# Varying an antibody Fv against archaeal translation initiation factor 5A

An antibody facing a surface of β-strands has to satisfy exposed backbone groups, cover hydrophobic side chains and accommodate acids and bases lying close together. This site on translation initiation factor 5A from Methanosarcina acetivorans posed all three problems.

Target sequence: MKQQVEVKDLKEGKYVIIDDEACVIKSISKSKPGKHGAAKARVEAIGLFDNQKRSYIGSVANKIYVPIVERKSAQVISITGDIAQLMDMGDFSTFEIVIPDEYKDKVKEGEEVSYITALGKIKLDIRT

Starting Fv: VH: EVQLVQSGAEVKKPGESLKISCKGSGYNFTKSNIGWVRQMPGKGLEWMGLIQLYFDNIEYSPSFQGQVTISADKSITTAYLQWSSLKASDTAMYYCARVVTRKVYQVDSWGQGTLVTVSS VL: DIVMTQTPLSSPVTLGQPASISCRSSQSLVDSDGNNYLSWLQQRPGQPPRLLIYEASNRFSGVPDRFSGSGAGTDFTLKISRVEAEDVGVYYCMQLFDLPFTFGGGTKVEIK

Backbone model:
């Protein structure tokens, strides 16, 4: 799901959609209001799921989409190799996810993990 | 392979309208942007404007605001540059270019150009 | 608008000798992560422009390693280590930091 806002409504640390990808906004730079034009913003962001940098430049009055981002909990049902089967703790649906190498020792069968979902994508959101 | 194929050369008279095209292929058209660049005979490159296809946002260079119309038809992966009333001073080569971001903005592909000649 | 100033306007070069092109911007082209929004383009006679260098120093795919870019902030340089006949053309710097995007005036490289 996505929601339409104006560029001027974006804030650092919040989300934006750039190139059809959900991103976390890292910085927003605004140009001085032009003597002949509307203020412009340069938005720098990092892809939520792929960690790739993306940028947007446009008028602060332009329309832009932001993703609806959900943080949820799941129980780890089983682990086979680097794939975990998870069960959402709210609706009990099951799904599989690849465990990133950095989390291998932190994802254990029977334990609850947090995950993030947006735009039909999911990732583990594990804190120690 | 990314390709931008522009419509053919045009010979026009002052006061006539014109719409030239730039068809993109070999990539996801809506995930990138199309810019238009003018090069007057014997001169350098001039940025005309940008269409940001994912959001349908159009940003004109101030000197071209109100002088041309930039548009696109995403269903046929085509961007357009349009004049309602051509002037002799519009005689130039016009390029479309793909504008992407891969950390920073880049112009990584160019059309072959469309020569527009406006003379009485 | 960000003004881009190129020098020299013309660079006649003996085959096999180096060429160096300077580009200066009226304001910084660097972002908060230190990335420079500066590209170099080549336009051979009768052809559209093509991308040579992006992010000030990164060669685009298929560009020979005799082309190199350097600089940061407001001062940038394109170098051709050994000019070949196919390098004849006009070279432009282009800033992609702020709208409208802008070009330098161009530097013509030619064989003397």
């Amino acid at each position: 799901m996505k929601q339409q806002v104006e560029v001027k409504d974006l804030k650092e640390g919040k989300y934006v959609i750039i190139d059809d990808e959900a991103c976390v906004i890292k910085s927003i730079s605004k140009s001085k209001p032009g003597k002949h034009g509307a203020a412009k913003a340069r938005v720098e962001a990092i892809g939520l799921f792929d960690n790739q940098k993306r940028s947007y430049i446009g008028s602060v009055a332009n329309k832009i989409y932001v993703p609806i981002v959900e943080r949820k909990s799941a129980q780890v049902i089983s682990i086979t190799g680097d794939i975990a089967q998870l069960m959402d703790m709210g609706d009990f649906s099951t799904f599989e996810i690849v465990i990133p190498d950095e989390y291998k020792d932190k994802v254990k069968e029977g334990e609850e993990v947090s995950y993030i979902t947006a735009l039909g994508k999911i990732k583990l959101d594990i804190r120690t | 392979e990314v390709q931008l194929v522009q419509s053919g050369a045009e010979v026009k008279k002052p006061g006539e309208s014109l719409k030239i095209s730039c068809k993109g292929s070999g990539y996801n058209f809506t995930k990138s942007n199309i810019g238009w660049v003018r090069q007057m005979p014997g001169k350098g490159l001039e940025w005309m404007g940008l269409i940001q296809l994912y959001f349908d946002n159009i940003e004109y260079s101030p000197s071209f605001q109100g002088q041309v119309t930039i548009s696109a038809d995403k269903s046929i992966t085509t961007a357009y540059l349009q004049w309602s009333s051509l002037k002799a001073s519009d005689t130039a080569m016009y390029y479309c270019a793909r504008v992407v971001t891969r950390k920073v903005y880049q112009v990584d592909s160019w059309g072959q150009g469309t020569l527009v000649t406006v003379s009485s | 608008d960000i003004v881009m100033t190129q020098t020299p306007l013309s660079s006649p070069v003996t085959l096999g000798q180096p060429a160096s092109i300077s580009c200066r911007s009226s304001q910084s082209l660097v972002d908060s992560d230190g990335n420079n929004y500066l590209s170099w383009l080549q336009q051979r006679p009768g052809q559209p422009p093509r991308l040579l260098i992006y992010e000030a120093s990164n060669r685009f795919s298929g560009v020979p390693d005799r082309f190199s870019g350097s600089g940061a902030g407001t001062d940038f340089t394109l170098k051709i280590s050994r000019v070949e006949a196919e390098d004849v053309g006009v070279y432009y710097c282009m800033q992609l930091f702020d709208l409208p995007f802008t070009f330098g005036g161009g530097t013509k490289v030619e064989i003397k």

Every structure and binding outcome here came from computation, and none from measurement. Each mutant was made from, and compared with, the best design so far, called the reference. Antibody residues are labelled heavy or light, and numbering is sequential along each chain.

## Heavy K31D

Heavy K31, in CDR-H1, rested against target D20. With aspartate there, the antibody was predicted to bind worse. The mutant could not be placed reliably on the target, so repulsion between the acids remained a conjecture.

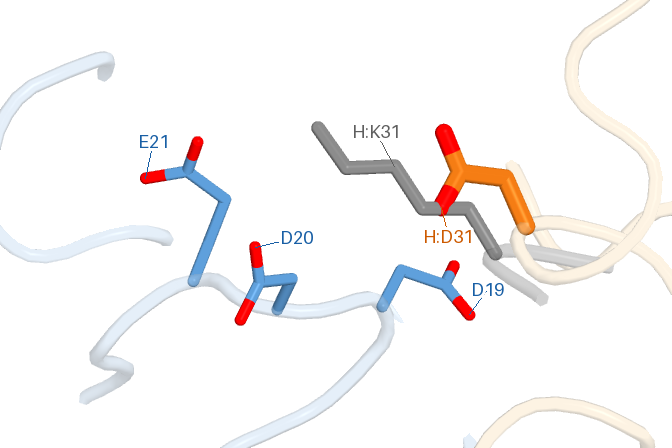
Heavy K31D, with the old side chain gray, the new one orange and target D19, D20 and E21 blue. The close-ups each come from a single predicted structure, whose polar contacts are dashed; some don't hold up in repeat predictions, and the text doesn't count them.

## Heavy F55Y

This mutation added a hydroxyl to a CDR-H2 ring lying against target Y56, I64 and Y65. Against the reference, it likely won on binding, and it was carried forward. Tyrosine kept that packing and hydrogen-bonded to the backbone of target I17, suggesting that it satisfied a polar group at little steric cost.

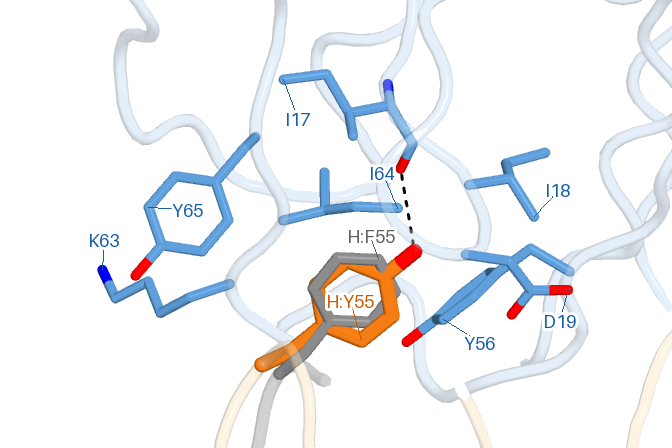
Heavy F55Y among target I17, Y56, I64 and Y65.

## Heavy K31D again

Aspartate again replaced heavy K31 beside target D20, now with heavy Y55 present. This mutant was expected to bind more weakly than the reference. The two acids sat close together and may have repelled, although contacts also shifted elsewhere, including in the light chain.

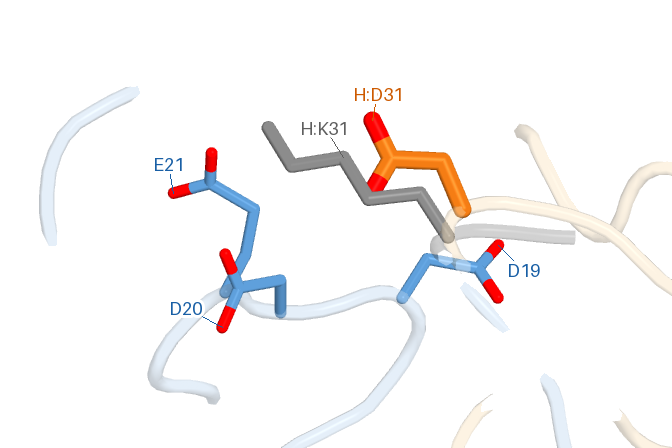
Heavy K31D beside target D19, D20 and E21.

## Light D31R

Light D31, in CDR-L1, formed a salt bridge with target K53 while touching target E44. With arginine substituted, predicted binding was far worse. No dependable model of the complex emerged, but a long cation would plausibly crowd the site and repel the lysine.

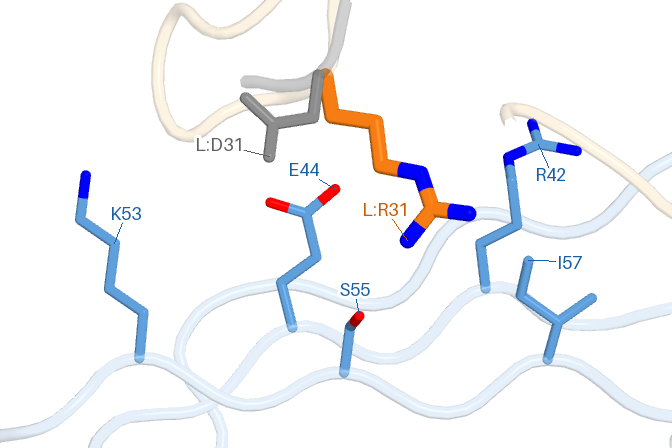
Light D31R near target R42, E44 and K53.

## Light S32R

Arginine replaced a CDR-L1 serine that hydrogen-bonded to target E44. The mutant likely tied on binding, and the reference stayed. Arginine formed a salt bridge with target E12 and leaned on target S27, apparently an even trade.

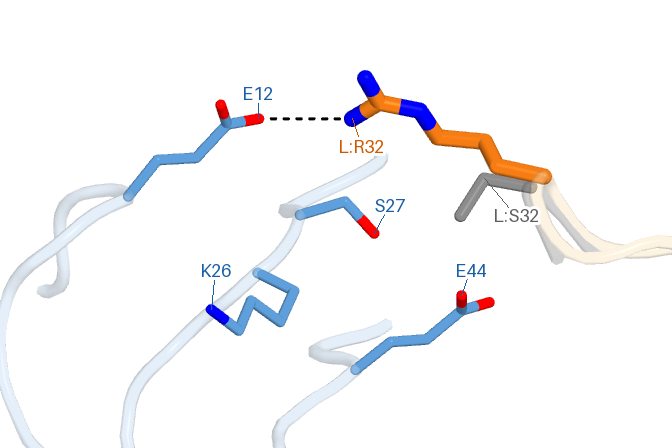
Light S32R with target E12, S27 and E44.

## Light D33E

This mutation lengthened a CDR-L1 acid that paired with target K53 near target E44. Slightly weaker binding was expected. Glutamate kept both the salt bridge and the acidic neighbour, so the contacts did not explain the small loss.

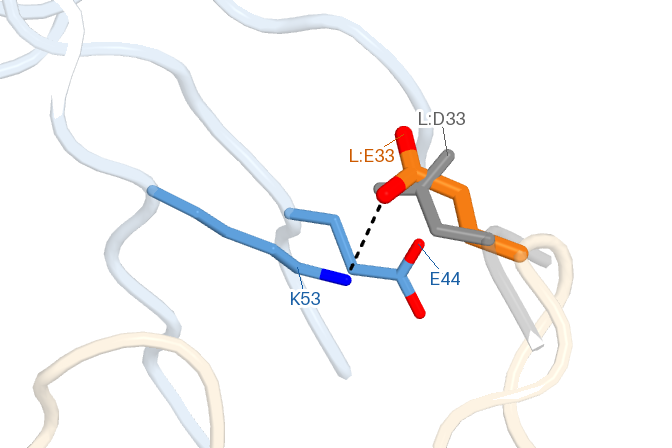
Light D33E with target E44 and K53.

## Heavy Y55W

Heavy Y55 bonded to the backbone of target I17 and nestled against target Y56, I64 and Y65. With tryptophan there, the antibody was predicted to bind far worse. Its placement was uncertain; the double ring was probably too large for a space that accepted phenylalanine and tyrosine.

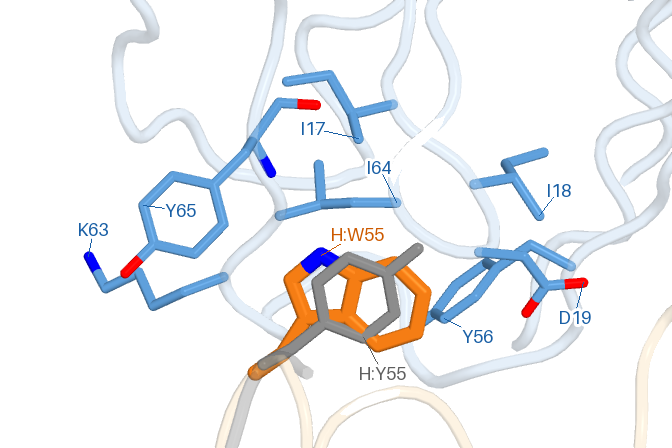
Heavy Y55W among target I17, Y56, I64 and Y65.

## Heavy Q52Y

Tyrosine replaced a CDR-H2 glutamine that touched target Y56 and hydrogen-bonded to it and to the target I57 backbone. Against the reference, the mutant likely tied on binding and was not kept. Tyrosine preserved the packing and the backbone bond, which may have been enough.

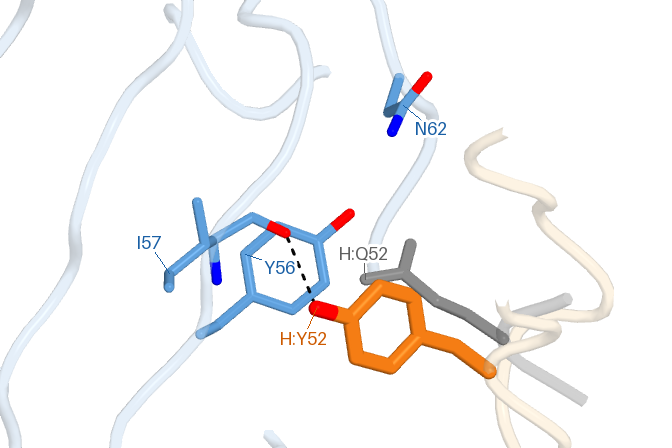
Heavy Q52Y beside target Y56, I57 and N62.

## Light D98L

Leucine replaced a CDR-L3 aspartate that only grazed target S31, K40, R42 and I57. The mutant was expected to bind more weakly. Leucine settled against target S31, but removing an acid near two basic residues may have cost electrostatic attraction.

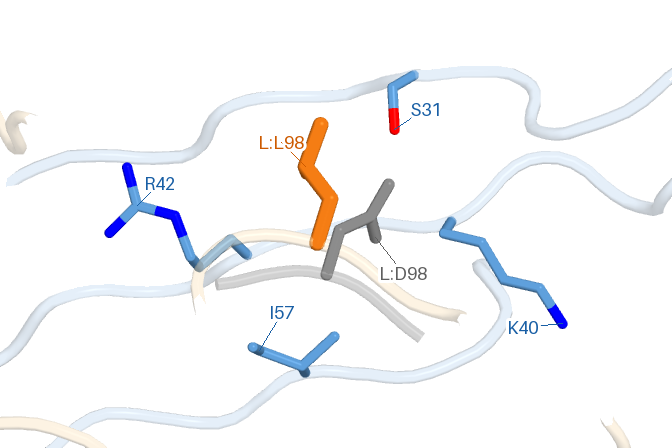
Light D98L near target S31, K40, R42 and I57.

## Heavy K31H

Histidine took the place of heavy K31 against target D20. The antibody was predicted to bind about equally well, so lysine stayed. Histidine both touched and hydrogen-bonded to that aspartate, apparently serving as a comparable partner.

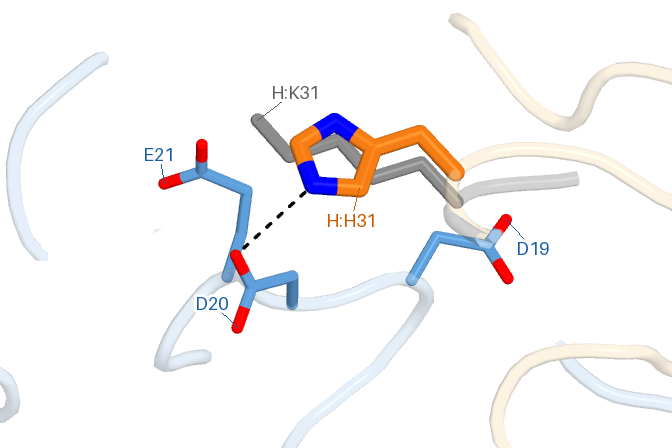
Heavy K31H beside target D19, D20 and E21.

## Heavy K103G

This mutation removed the side chain of a CDR-H3 lysine that lay against target K53 and shared a backbone hydrogen bond with it. The mutant likely won on binding and became the reference. Glycine kept that bond, and its backbone made another to target S55. Greater backbone freedom, or relief from neighbouring positive charges, could explain the gain.

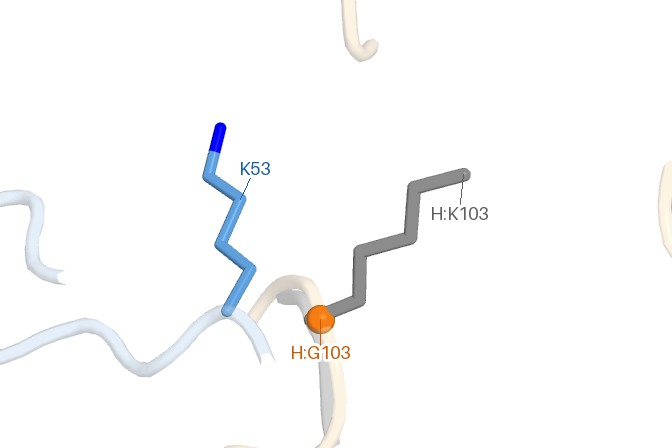
Heavy K103G next to target K53.

## Heavy Y105D

Aspartate replaced a CDR-H3 tyrosine that covered target S55, Y56 and I57 and bonded to the backbone of the last. Weaker binding was expected. Aspartate offered only a hydrogen bond to target S55, probably poor compensation for a ring spanning the strand.

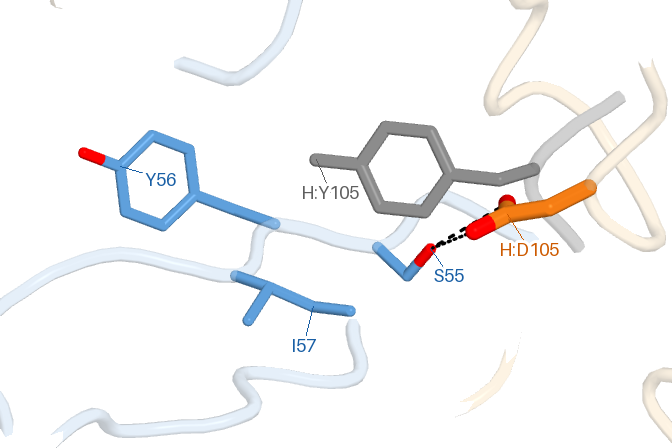
Heavy Y105D with target S55, Y56 and I57.

## Heavy T101K

Heavy T101, in CDR-H3, hydrogen-bonded to target D19 and touched target S55. With lysine there, predicted binding was far worse. No reliable arrangement was found; perhaps the long side chain lacked room, despite the nearby acid.

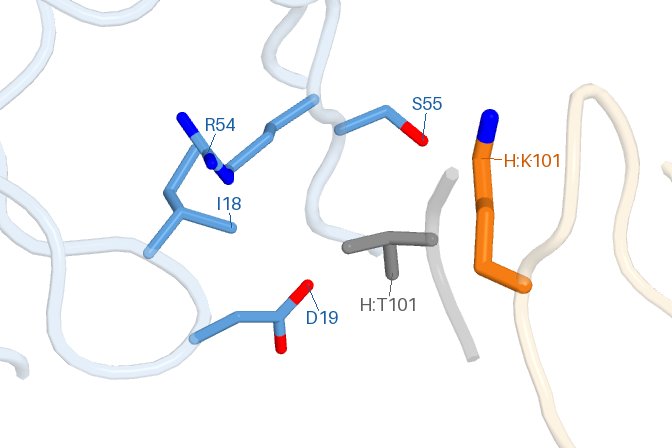
Heavy T101K among target I18, D19, R54 and S55.

## Light D31L

Leucine replaced the aspartate that paired with target K53 and touched target E44. Against the reference, it likely lost on binding. Leucine still touched the glutamate but made no salt bridge. Together with the arginine mutant, this suggested that attraction to the lysine outweighed repulsion between the acids.

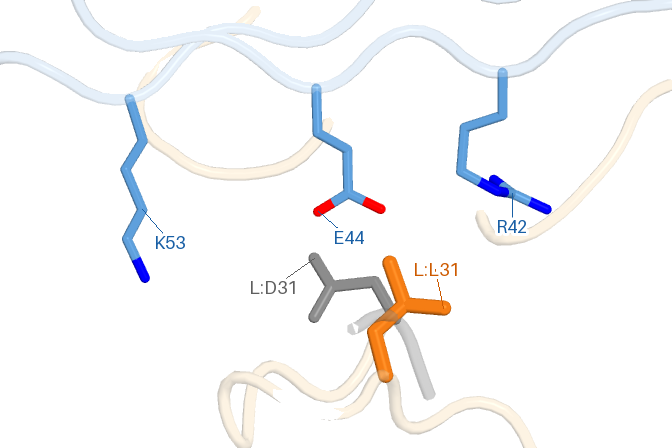
Light D31L near target R42, E44 and K53.

## Heavy Q52F

Phenylalanine replaced the glutamine bonded to target Y56 and the target I57 backbone. Weaker binding was expected, though with some doubt. The ring touched both residues but hydrogen-bonded to neither. Since tyrosine had tied, the missing polar group seemed a likelier cause than bulk.

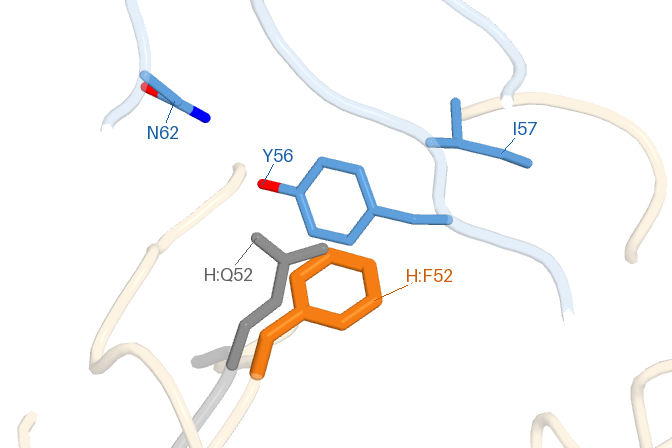
Heavy Q52F beside target Y56, I57 and N62.

## Heavy K31D a third time

In the current reference, heavy K31 touched target D20 and formed a salt bridge with target E21. With aspartate there, the antibody was predicted to bind about equally well, and the reference stayed. The acid again lay near target D20, so the contacts did not explain why the earlier penalty vanished.

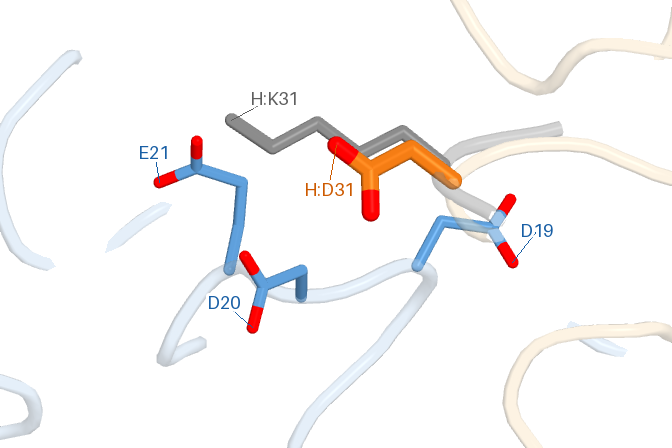
Heavy K31D with target D19, D20 and E21.

## Heavy E59N

Asparagine replaced a CDR-H2 glutamate that hydrogen-bonded to target N62 and the target S59 backbone. The mutant likely tied on binding and was not kept. Asparagine made no lasting contact, suggesting that those bonds contributed little or were offset by new contacts elsewhere.

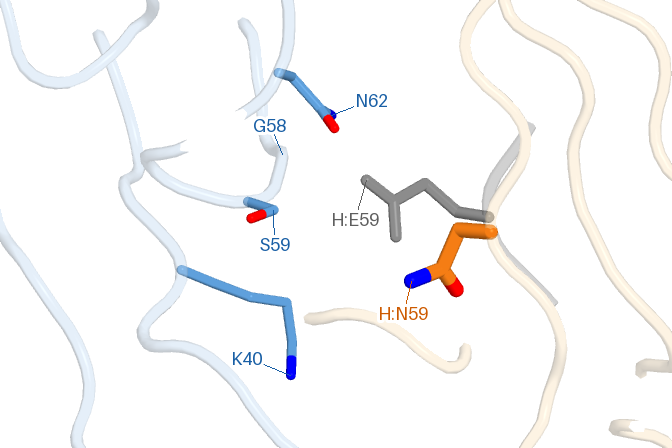
Heavy E59N near target K40, G58, S59 and N62.

## Light F97D

Aspartate replaced a CDR-L3 phenylalanine whose ring lay against target R42 while its backbone bonded to the same residue. The mutant was expected to bind more weakly. It kept the backbone bond and gained a salt bridge to that arginine, which apparently was worth less than the ring's packing.

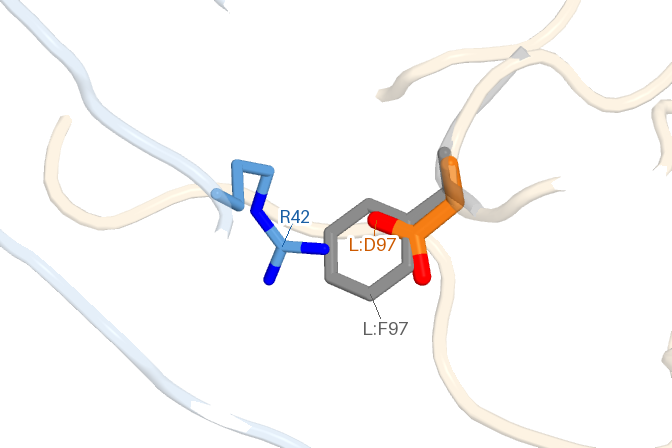
Light F97D next to target R42.

## Light Y37W

Light Y37, in CDR-L1, touched and hydrogen-bonded to target S55. With tryptophan there, the antibody was predicted to bind slightly better, and the mutation was kept. The larger ring lost the hydrogen bond but spread across target R42, S55 and I57, probably burying more surface.

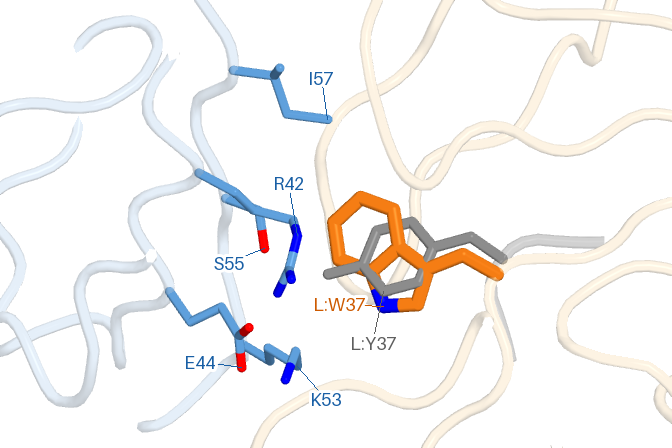
Light Y37W among target R42, S55 and I57.

## Heavy F55Y, heavy K103G and light Y37W together

The best design carried these three mutations. It was predicted to bind far better than the start, with moderate confidence in the modelled interface.

Final Fv: VH: EVQLVQSGAEVKKPGESLKISCKGSGYNFTKSNIGWVRQMPGKGLEWMGLIQLYYDNIEYSPSFQGQVTISADKSITTAYLQWSSLKASDTAMYYCARVVTRGVYQVDSWGQGTLVTVSS VL: DIVMTQTPLSSPVTLGQPASISCRSSQSLVDSDGNNWLSWLQQRPGQPPRLLIYEASNRFSGVPDRFSGSGAGTDFTLKISRVEAEDVGVYYCMQLFDLPFTFGGGTKVEIK

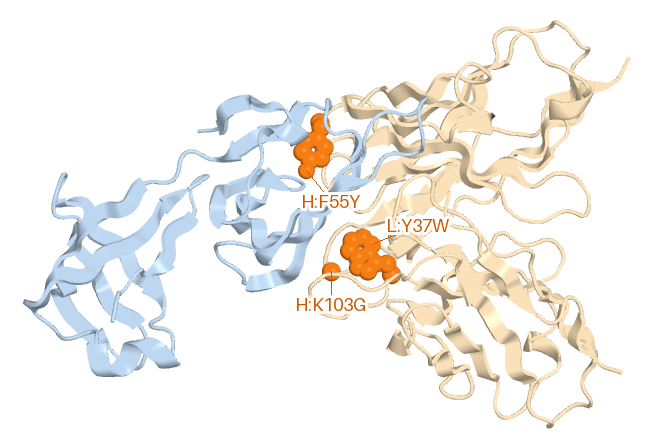
The final complex, with the target pale blue, the antibody pale orange and the mutated side chains as orange spheres.

## What this target wants from a binder

The predictions favored aromatic cover over target S55, Y56 and I57 and their neighbours: tyrosine at heavy 55 and 105, phenylalanine at light 97 and, by a small margin, tryptophan at light 37. Light L99 and F101 also covered target I57 but were never varied.

They also favored hydrogen bonds to the target backbone, from those tyrosines, from glutamine or tyrosine at heavy 52, and from the backbone of heavy 103, where glycine beat lysine. Aspartates suited light 31 and 33, facing target K53, and aspartate outperformed leucine at light 98. Heavy 59 and light 32 tolerated the changes tried, and heavy 31 accepted lysine or histidine.

The models argued most strongly against tryptophan at heavy 55, lysine at heavy 101 and arginine at light 31. Aspartate at heavy 31 never helped, and exchanging the rings at heavy 105 or light 97 for aspartate weakened predicted binding, even where a salt bridge resulted.